Designing an antibody Fv against an archaeal phosphohydrolase

The target is a phosphohydrolase from a Candidatus Bathyarchaeota archaeon: MSDADKLDAMGAVGIYRAAQYSVEHERPPKEFINHFHEKLLKLKDILYTVEAKKLAEKRHKFMLNYLDQIGKELKGLS

The starting Fv, each chain numbered sequentially: VH: EVKLVESGGGLVKPGGSLKLSCTASGITDDIEGSSWVRQIPEKRLEWVASIFIGDFEDYPDSVKGRFTISRDNVRNILYLQMSSLRSEDTALYYCARWDNDKYWGQGTLVTVSS VL: DIVMTQAAFSNPVTLGTSASISCRSTKSILYDFGFFSLYWYLQKPGQSPQLLIYQLVIKASGVPDRFSSSGSGTDFTLRISRVEAEDVGVYYCAQDKGSTWTFGGGTKLEIK

Predicted starting complex, target first:
């Protein structure tokens, strides 16, 4: 699995793909969120090149911001 | 350097309550999750609570309904509220935090004894 | 639940020789990208656990090159080349698939 393949599972495009998969497999919101913690948030740790790690940092932070926001929305807080 | 310091442990009777705190020092920009893990002396480690970004919480069945994890992100403090304590809850309680690396504190001892 | 199993003791080793510590899970912890969410910790006497290895093969910061880890399926091994006196302690494997942490019972490394 290349650095490019891992990066494609991260960030905004990664969120879109994970949501599409969750709908296709009838995942409830809890399982969708768990998928990030089980897999997607770990991808930053298994990149090879410095360039990929730098880009992954940005995409990782984007996913963290998304998770913070969706957690609030699911609880009716924003 | 990130340092984690637990406090709030002590002696408590069965059925009692106790609130543990874990103060983090050092600069961390992102916190993906924080956990409490306990260790009965000379026995295995046991996970007891996690709180994730977005305030999602998770617990094993052994403590669900009795323990509540929470945090204060401004003060950088992690809490564990324990209630309906049992003798089997006697352990050294560690906080652990993961963002880019995993960090552990030194632990705070909780003793539940009649 | 995924159970992690370790023998309680390693064979005692002579300083400067190799040691191996085994860990087994009851279920596969393999992810799609071919990585395992497996961790190794060392707990030295009187100390809290310290992370040695994460994602099966990645050494944590400051961990010497003599530590390495490998495995597949449900069988995992930590190897320590050229064992030093400071390596004494209890070694735990752990996994966090599904955000549920489970730990092995620990393997005590002893020096002859």
């Amino acid at each position: 699995m290349s650095d490019a393949d891992k990066l494609d599972a991260m960030g905004a495009v990664g969120i879109y793909r994970a949501a599409q998969y969750s709908v296709e497999h009838e995942r409830p919101p809890k399982e969708f969120i768990n998928h990030f913690h089980e897999k997607l948030l770990k991808l930053k740790d298994i990149l090879y090149t410095v360039e990929a790690k730098k880009l992954a940092e940005k995409r990782h932070k984007f996913m963290l911001n998304y998770l913070d926001q969706i957690g609030k929305e699911l609880k009716g807080l924003s | 350097e990130v340092k984690l310091v637990e406090s709030g442990g002590g002696l408590v009777k069965p059925g009692g309550s106790l609130k543990l705190s874990c103060t983090a020092s050092g600069i961390t920009d992102d916190i993906e999750g924080s956990s409490w893990v306990r260790q009965i002396p000379e026995k295995r480690l046991e996970w007891v609570a996690s709180i994730f970004i977005g305030d999602f919480e998770d617990y094993p069945d052994s403590v669900k309904g009795r323990f509540t994890i929470s945090r204060d992100n401004v003060r950088n403090i992690l809490y564990l509220q324990m209630s309906s304590l049992r003798s089997e809850d006697t352990a050294l309680y560690y906080c652990a935090r993961w963002d880019n690396d995993k960090y552990w504190g030194q632990g705070t001892l909780v003793t539940v004894s009649s | 639940d995924i159970v992690m199993t370790q023998a309680a003791f390693s064979n005692p080793v002579t300083l400067g020789t190799s040691a191996s510590i085994s860990c087994r899970s009851t279920k596969s912890i393999l992810y799609d990208f071919g990585f395992f969410s497996l961790y190794w910790y060392l707990q030295k006497p009187g100390q809290s656990p310290q992370l040695l290895i994460y994602q099966l093969v990645i050494k944590a910061s400051g961990v010497p090159d003599r530590f390495s880890s490998s495995g597949s399926g449900t069988d995992f091994t930590l190897r320590i080349s050229r064992v030093e006196a400071e390596d004494v302690g209890v070694y735990y494997c752990a996994q966090d698939k599904g955000s549920t942490w489970t730990f092995g019972g620990g393997t005590k490394l002893e020096i002859k």

All structures and binding outcomes here are computed predictions, not laboratory measurements.

1. What does light D32P, in CDR-L1, do to the starting design? Result: It is predicted to be strongly deleterious, and the start remains the working design. Light Asp32 forms a salt bridge with target Lys39, whereas the proline candidate cannot be placed reliably on the target. Proline removes the charge and also constrains the backbone, which may distort the loop.

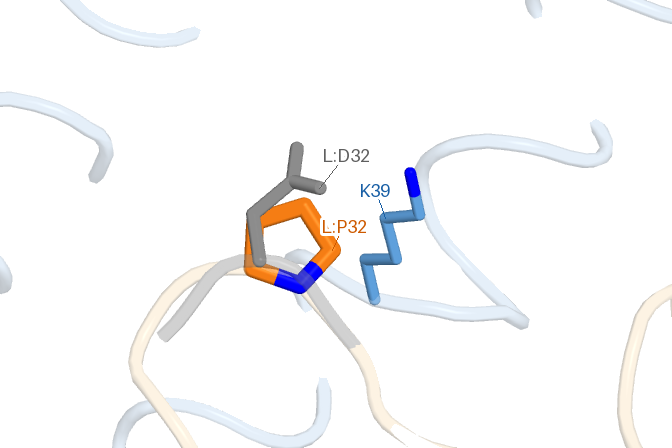
Light D32P near target Lys39, with the old side chain gray, the new one orange and target residues blue. Dashes in these pictures mark polar contacts in a single prediction; the text follows the consensus of the predictions, so the two can differ.

2. How does light D96N, in CDR-L3, fare? Result: It outperforms in silico and becomes the working design. Light Asp96 pairs with target Lys42; the neutral asparagine only grazes target Glu38. Elsewhere, heavy Asp58 gains a salt bridge to target Lys30 and light Tyr31 a hydrogen bond to target His35. These gains, or the removal of a negative charge near Glu38, may outweigh the lost pair.

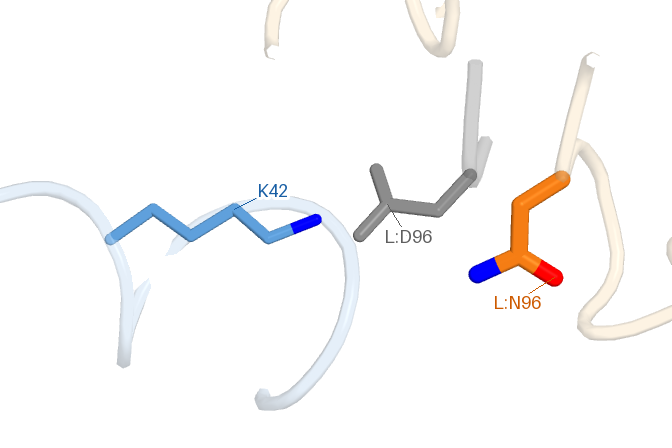
Light D96N with target Lys42.

3. What about heavy I53V in CDR-H2, with light Y54F in the framework? Result: The pair underperforms in silico and is dropped. Valine reaches the same target residues as isoleucine, Leu64, Leu67 and Asp68, with one carbon fewer. Phenylalanine stays against target Asp45 but lacks the hydroxyl that hydrogen-bonds to it. Either small subtraction could be responsible.

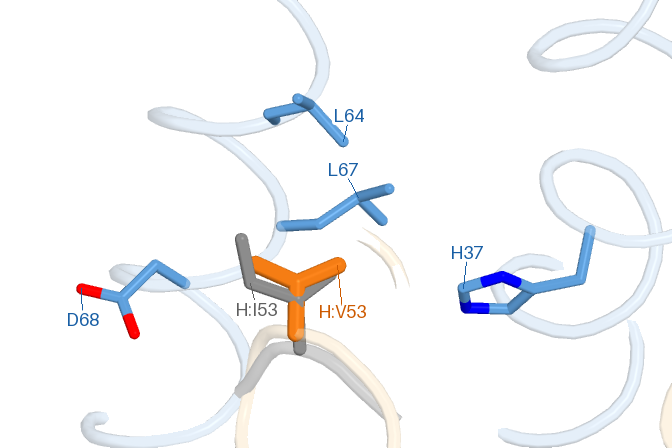
Heavy I53V with target His37, Leu64, Leu67 and Asp68.

4. Suppose CDR-H2 takes two leucines, heavy F56L and D58L? Result: The combination is predicted to be beneficial and is carried forward. Heavy Phe56 lies against target Ile33, Gly71 and Leu74, while leucine settles on Lys30, Ile33 and Asn34. Heavy Leu58 gives up the bridge to target Lys30 and only brushes Asn34. The backbone of heavy Ile53 gains a hydrogen bond to target His37, suggesting a better-seated loop, though neither replacement can be credited alone.

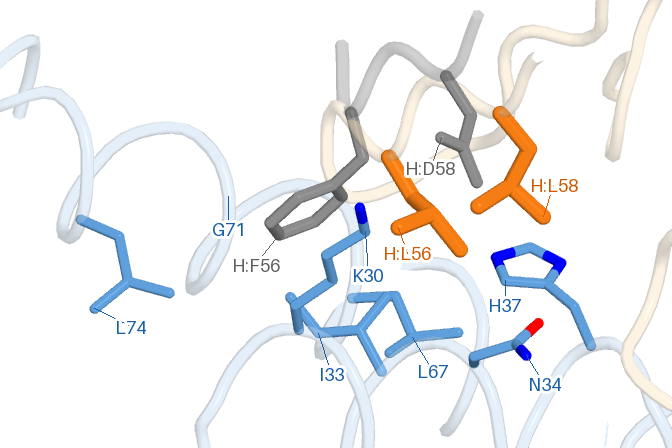
Heavy F56L and D58L with target residues including Lys30, Ile33, Asn34, Gly71 and Leu74.

5. What follows from light A60H in CDR-L2 and light S99L in CDR-L3? Result: This candidate outperforms in silico and takes over as the working design. Light position 60 makes no lasting target contact with either residue. Light Ser99 hydrogen-bonds to target Asn34 and the Glu38 backbone; leucine instead rests against His37 and Glu38. Covering the nonpolar parts of those residues plausibly helps, although the replacement is not tested alone. Light Asp32 also loses its bridge to target Lys39, so that pair appears dispensable.

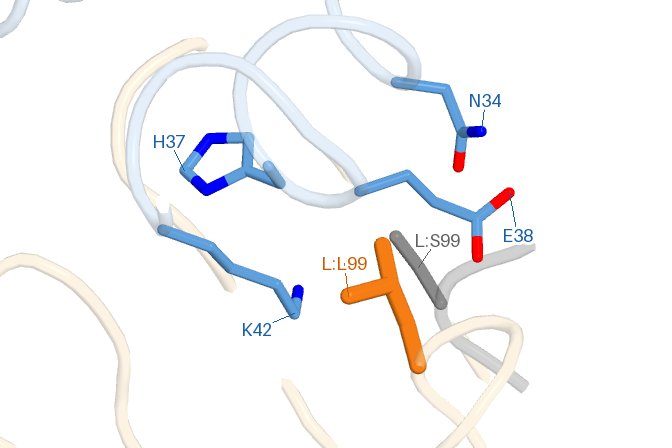
Light S99L with target Asn34, His37, Glu38 and Lys42.

6. How do heavy D30K in CDR-H1 and heavy F52Y in CDR-H2 compare? Result: Together they are predicted to be beneficial, and both are kept. Heavy Asp30 only skims target Lys61, Leu64 and Asn65. Lysine stretches along Leu64 and Asn65 and forms a salt bridge with Asp68, despite the like charge of target Lys72 nearby. Heavy Tyr52 meets target His37 as phenylalanine does. The lysine's contacts offer the likelier explanation, but the hydroxyl may contribute.

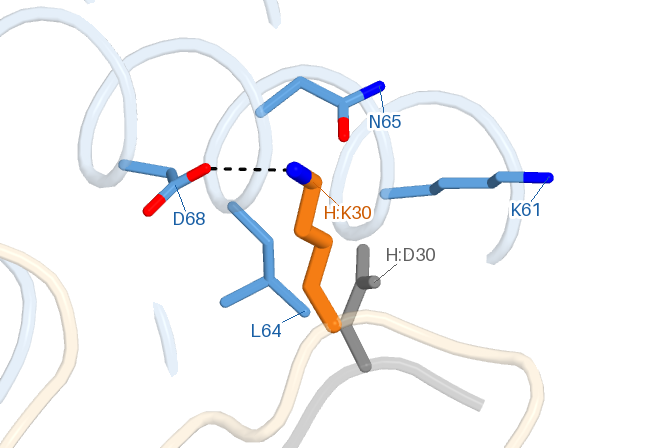
Heavy D30K with target Lys61, Leu64, Asn65 and Asp68.

7. What happens with heavy Y52G alone? Result: It underperforms in silico, so tyrosine stays. The ring lies against target His37, which glycine scarcely reaches. Heavy Leu56 shifts toward His37 and leaves target Ile33. This single replacement suggests that the ring both covers the histidine and keeps its neighbors in place.

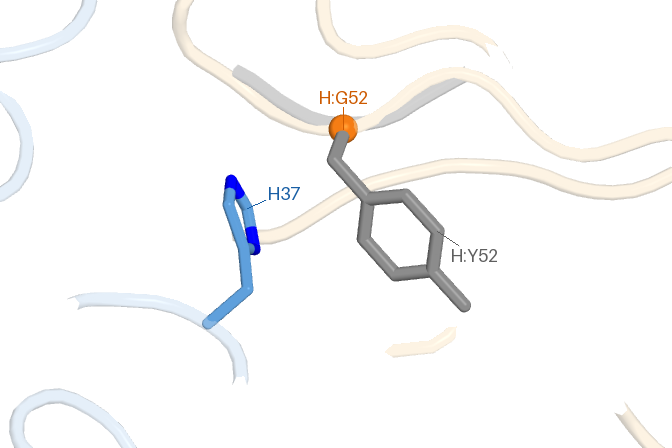
Heavy Y52G with target His37.

8. And heavy D55G in CDR-H2, with light F33I in CDR-L1? Result: The prediction is deleterious, and neither is kept. Heavy Asp55 leans on target Lys75, a contact glycine loses. Light Phe33 spans target Lys39, Lys42, Leu43 and Ile46; isoleucine retains all but Lys42. Both replacements shrink the interface, and either may account for the decline.

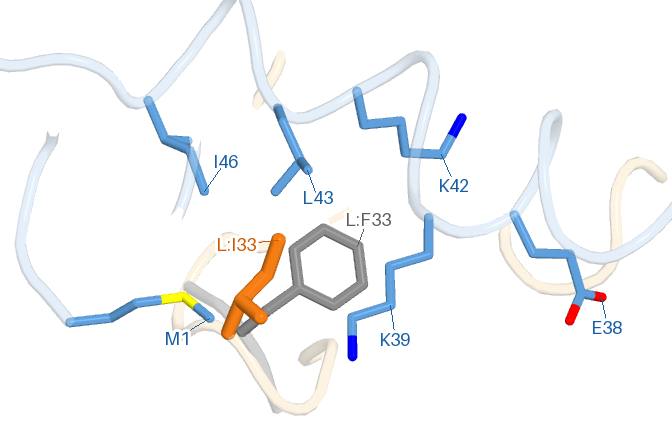
Light F33I with target residues including Lys39, Lys42, Leu43 and Ile46.

9. What do two arginines, heavy I53R and light Y54R, bring? Result: The candidate underperforms badly in silico and is discarded. Heavy Ile53 nestles among target His37, Leu64, Leu67 and Asp68, and light Tyr54 lies against target Asp45. With the arginines, no dependable binding geometry emerges. Although both sites offer an acidic partner, a long, charged side chain probably fits poorly beside the two leucines. The light replacement may share the blame.

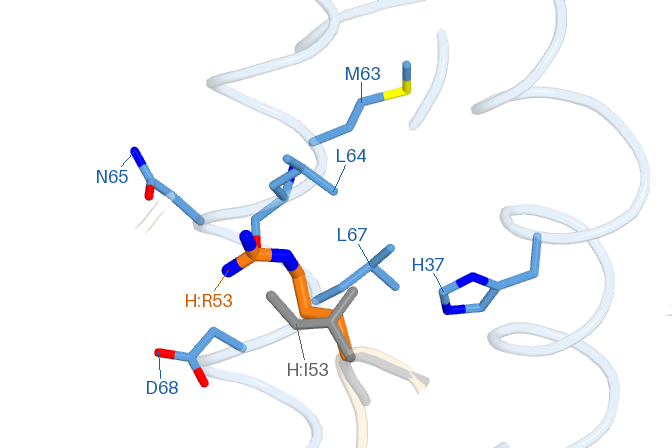
Heavy I53R, overlaid on the earlier design's pose, with target residues including His37, Leu64, Leu67 and Asp68.

10. Where do heavy G54L in CDR-H2 and light F33D lead? Result: They are predicted to be severely deleterious, leaving the working design unchanged. Heavy Gly54 sits at the fringe of target Ile33, Leu67 and Gly71, and light Phe33 covers the patch from target Lys39 to Ile46. The candidate's placement is too uncertain to read contacts from. Leucine may crowd the loop, while aspartate would put a charge against target Leu43 and Ile46.

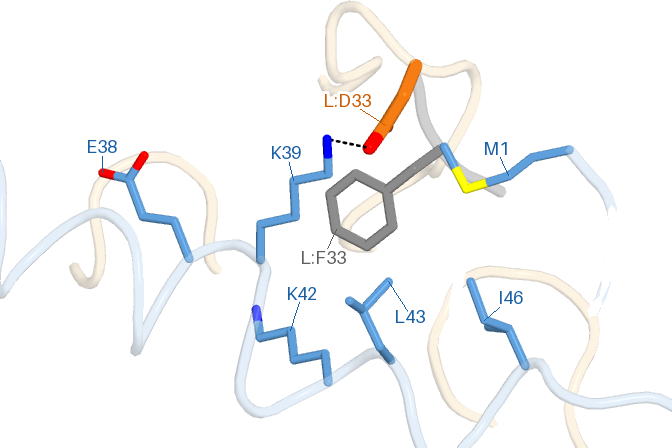
Light F33D with target residues including Lys39, Lys42, Leu43 and Ile46.

11. What is the effect of heavy L56H with heavy D99Y in CDR-H3? Result: This pair underperforms in silico and is set aside. Heavy Leu56 fits against target Lys30, Ile33 and Asn34; the more polar histidine loses Ile33 and only grazes the others. Heavy Asp99 forms a salt bridge with target Lys44, while tyrosine finds no lasting partner. Either loss could matter.

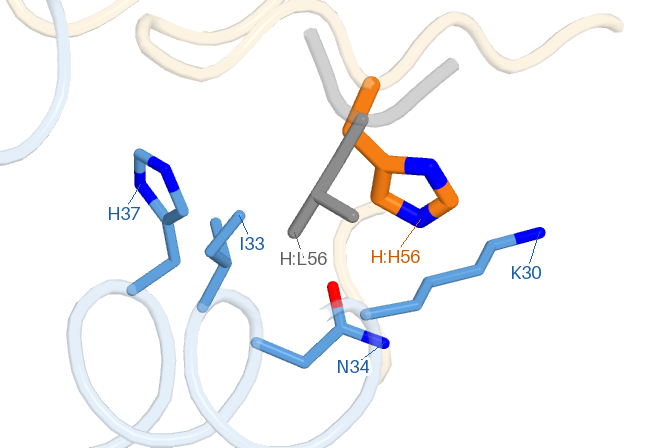
Heavy L56H with target Lys30, Ile33, Asn34 and His37.

12. What about two phenylalanines, heavy Y52F and light L99F? Result: A strongly deleterious effect is predicted, and both are rejected. Heavy Phe52 still meets target His37, and light Phe99 still meets His37 and Glu38, so their own contacts do not explain the drop. Elsewhere, heavy Leu56 loses target Ile33, light Tyr31 loses its packing with Glu38, and light Phe33 loses Ile46. Since earlier working designs carry heavy Phe52, the bulkier ring at light 99 is the likelier suspect.

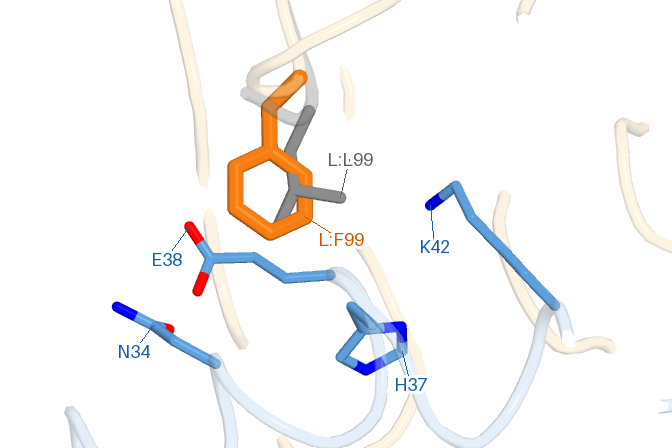
Light L99F with target Asn34, His37, Glu38 and Lys42.

13. How does heavy D99G fare by itself? Result: It is predicted to be neutral, and the working design keeps aspartate. Glycine abandons the salt bridge to target Lys44 and makes no stable contact, so the bridge seems to add little. The decline in candidate 11 therefore more likely reflects the histidine, or the bulk of tyrosine.

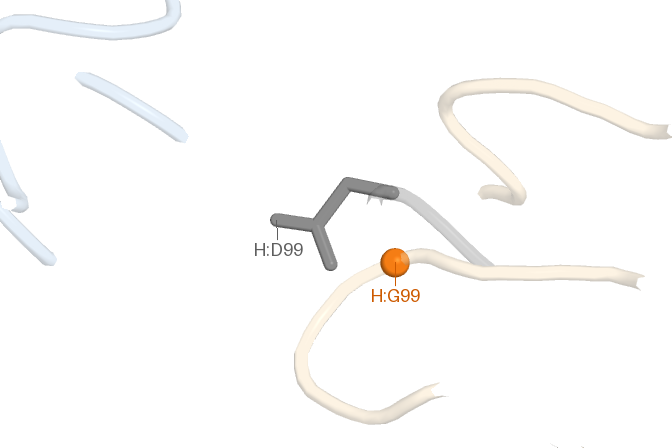
Heavy D99G, with the old binder overlaid on the new pose and no target residue close enough to draw.

14. What comes of heavy Y52S with light I58A in CDR-L2? Result: The candidate underperforms by a wide margin in silico and is not adopted. Serine still touches target His37 and even hydrogen-bonds to it, but the backbone bond from heavy Ile53 to His37 disappears. Alanine loses the contact light Ile58 makes with target Asp45. As with glycine, a small residue seems a poor substitute for the ring at heavy 52, though the alanine may add to the cost.

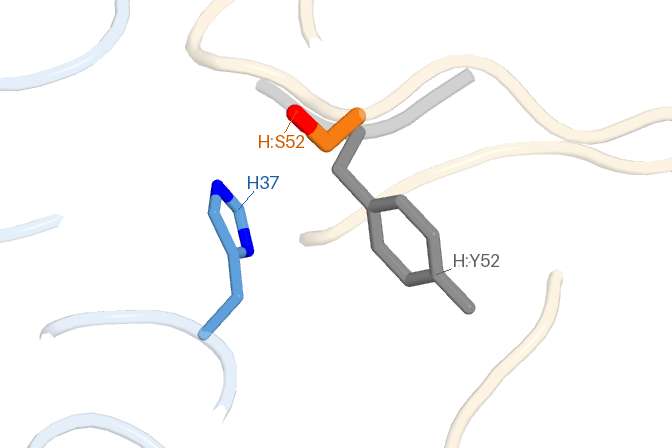
Heavy Y52S with target His37.

15. What do heavy E32I in CDR-H1 and light Y31T in CDR-L1 do? Result: They are predicted to be highly deleterious, and the working design stands. Heavy Glu32 hydrogen-bonds to target His60 and lies along Leu41 and Leu64; isoleucine keeps only Leu64. Light Tyr31 hydrogen-bonds to target Glu38 and rests against Lys42, while threonine holds neither. Each original combines reach with a polar tip, and their separate contributions are unresolved.

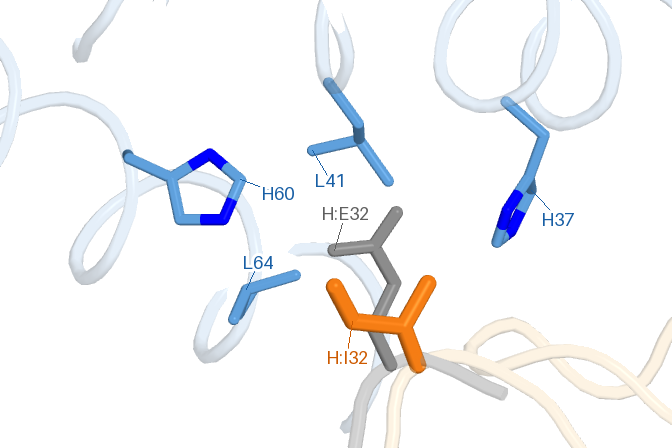
Heavy E32I with target His37, Leu41, His60 and Leu64.

The best design is candidate 6, which carries heavy D30K, F52Y, F56L and D58L with light A60H, D96N and S99L. It far outperforms the start in silico, and its interface is predicted with confidence.

Its sequence: VH: EVKLVESGGGLVKPGGSLKLSCTASGITDKIEGSSWVRQIPEKRLEWVASIYIGDLELYPDSVKGRFTISRDNVRNILYLQMSSLRSEDTALYYCARWDNDKYWGQGTLVTVSS VL: DIVMTQAAFSNPVTLGTSASISCRSTKSILYDFGFFSLYWYLQKPGQSPQLLIYQLVIKHSGVPDRFSSSGSGTDFTLRISRVEAEDVGVYYCAQNKGLTWTFGGGTKLEIK

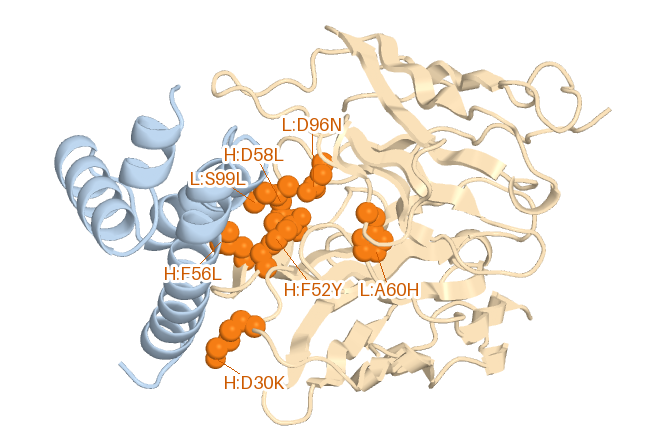
The final complex, with the target pale blue, the binder pale orange and side chains that differ from the start as orange spheres.

What does this target want from a binder? The predictions favor close packing along its helices, supported by a few polar contacts, although most evidence comes from paired replacements. On the heavy chain, they favor an aromatic ring at 52 against target His37, isoleucine at 53 against Leu64 and Leu67, and leucine at 56 against Ile33. Lysine at heavy 30 suits target Asp68, and glutamate at heavy 32 suits His60.

On the light chain, they favor tyrosine at 31 for target Glu38, phenylalanine at 33 over Leu43 and Ile46, and leucine at 99 beside His37. Light Tyr54 and Ile58 cover target Asp45, and asparagine is preferred to aspartate at light 96.

The predictions disfavor proline at light 32, small residues at heavy 52 and, less certainly, charges at heavy 53 or light 33 and extra bulk at heavy 54 or light 99. Salt bridges to target Lys30, Lys39, Lys42 and Lys44 all appear expendable.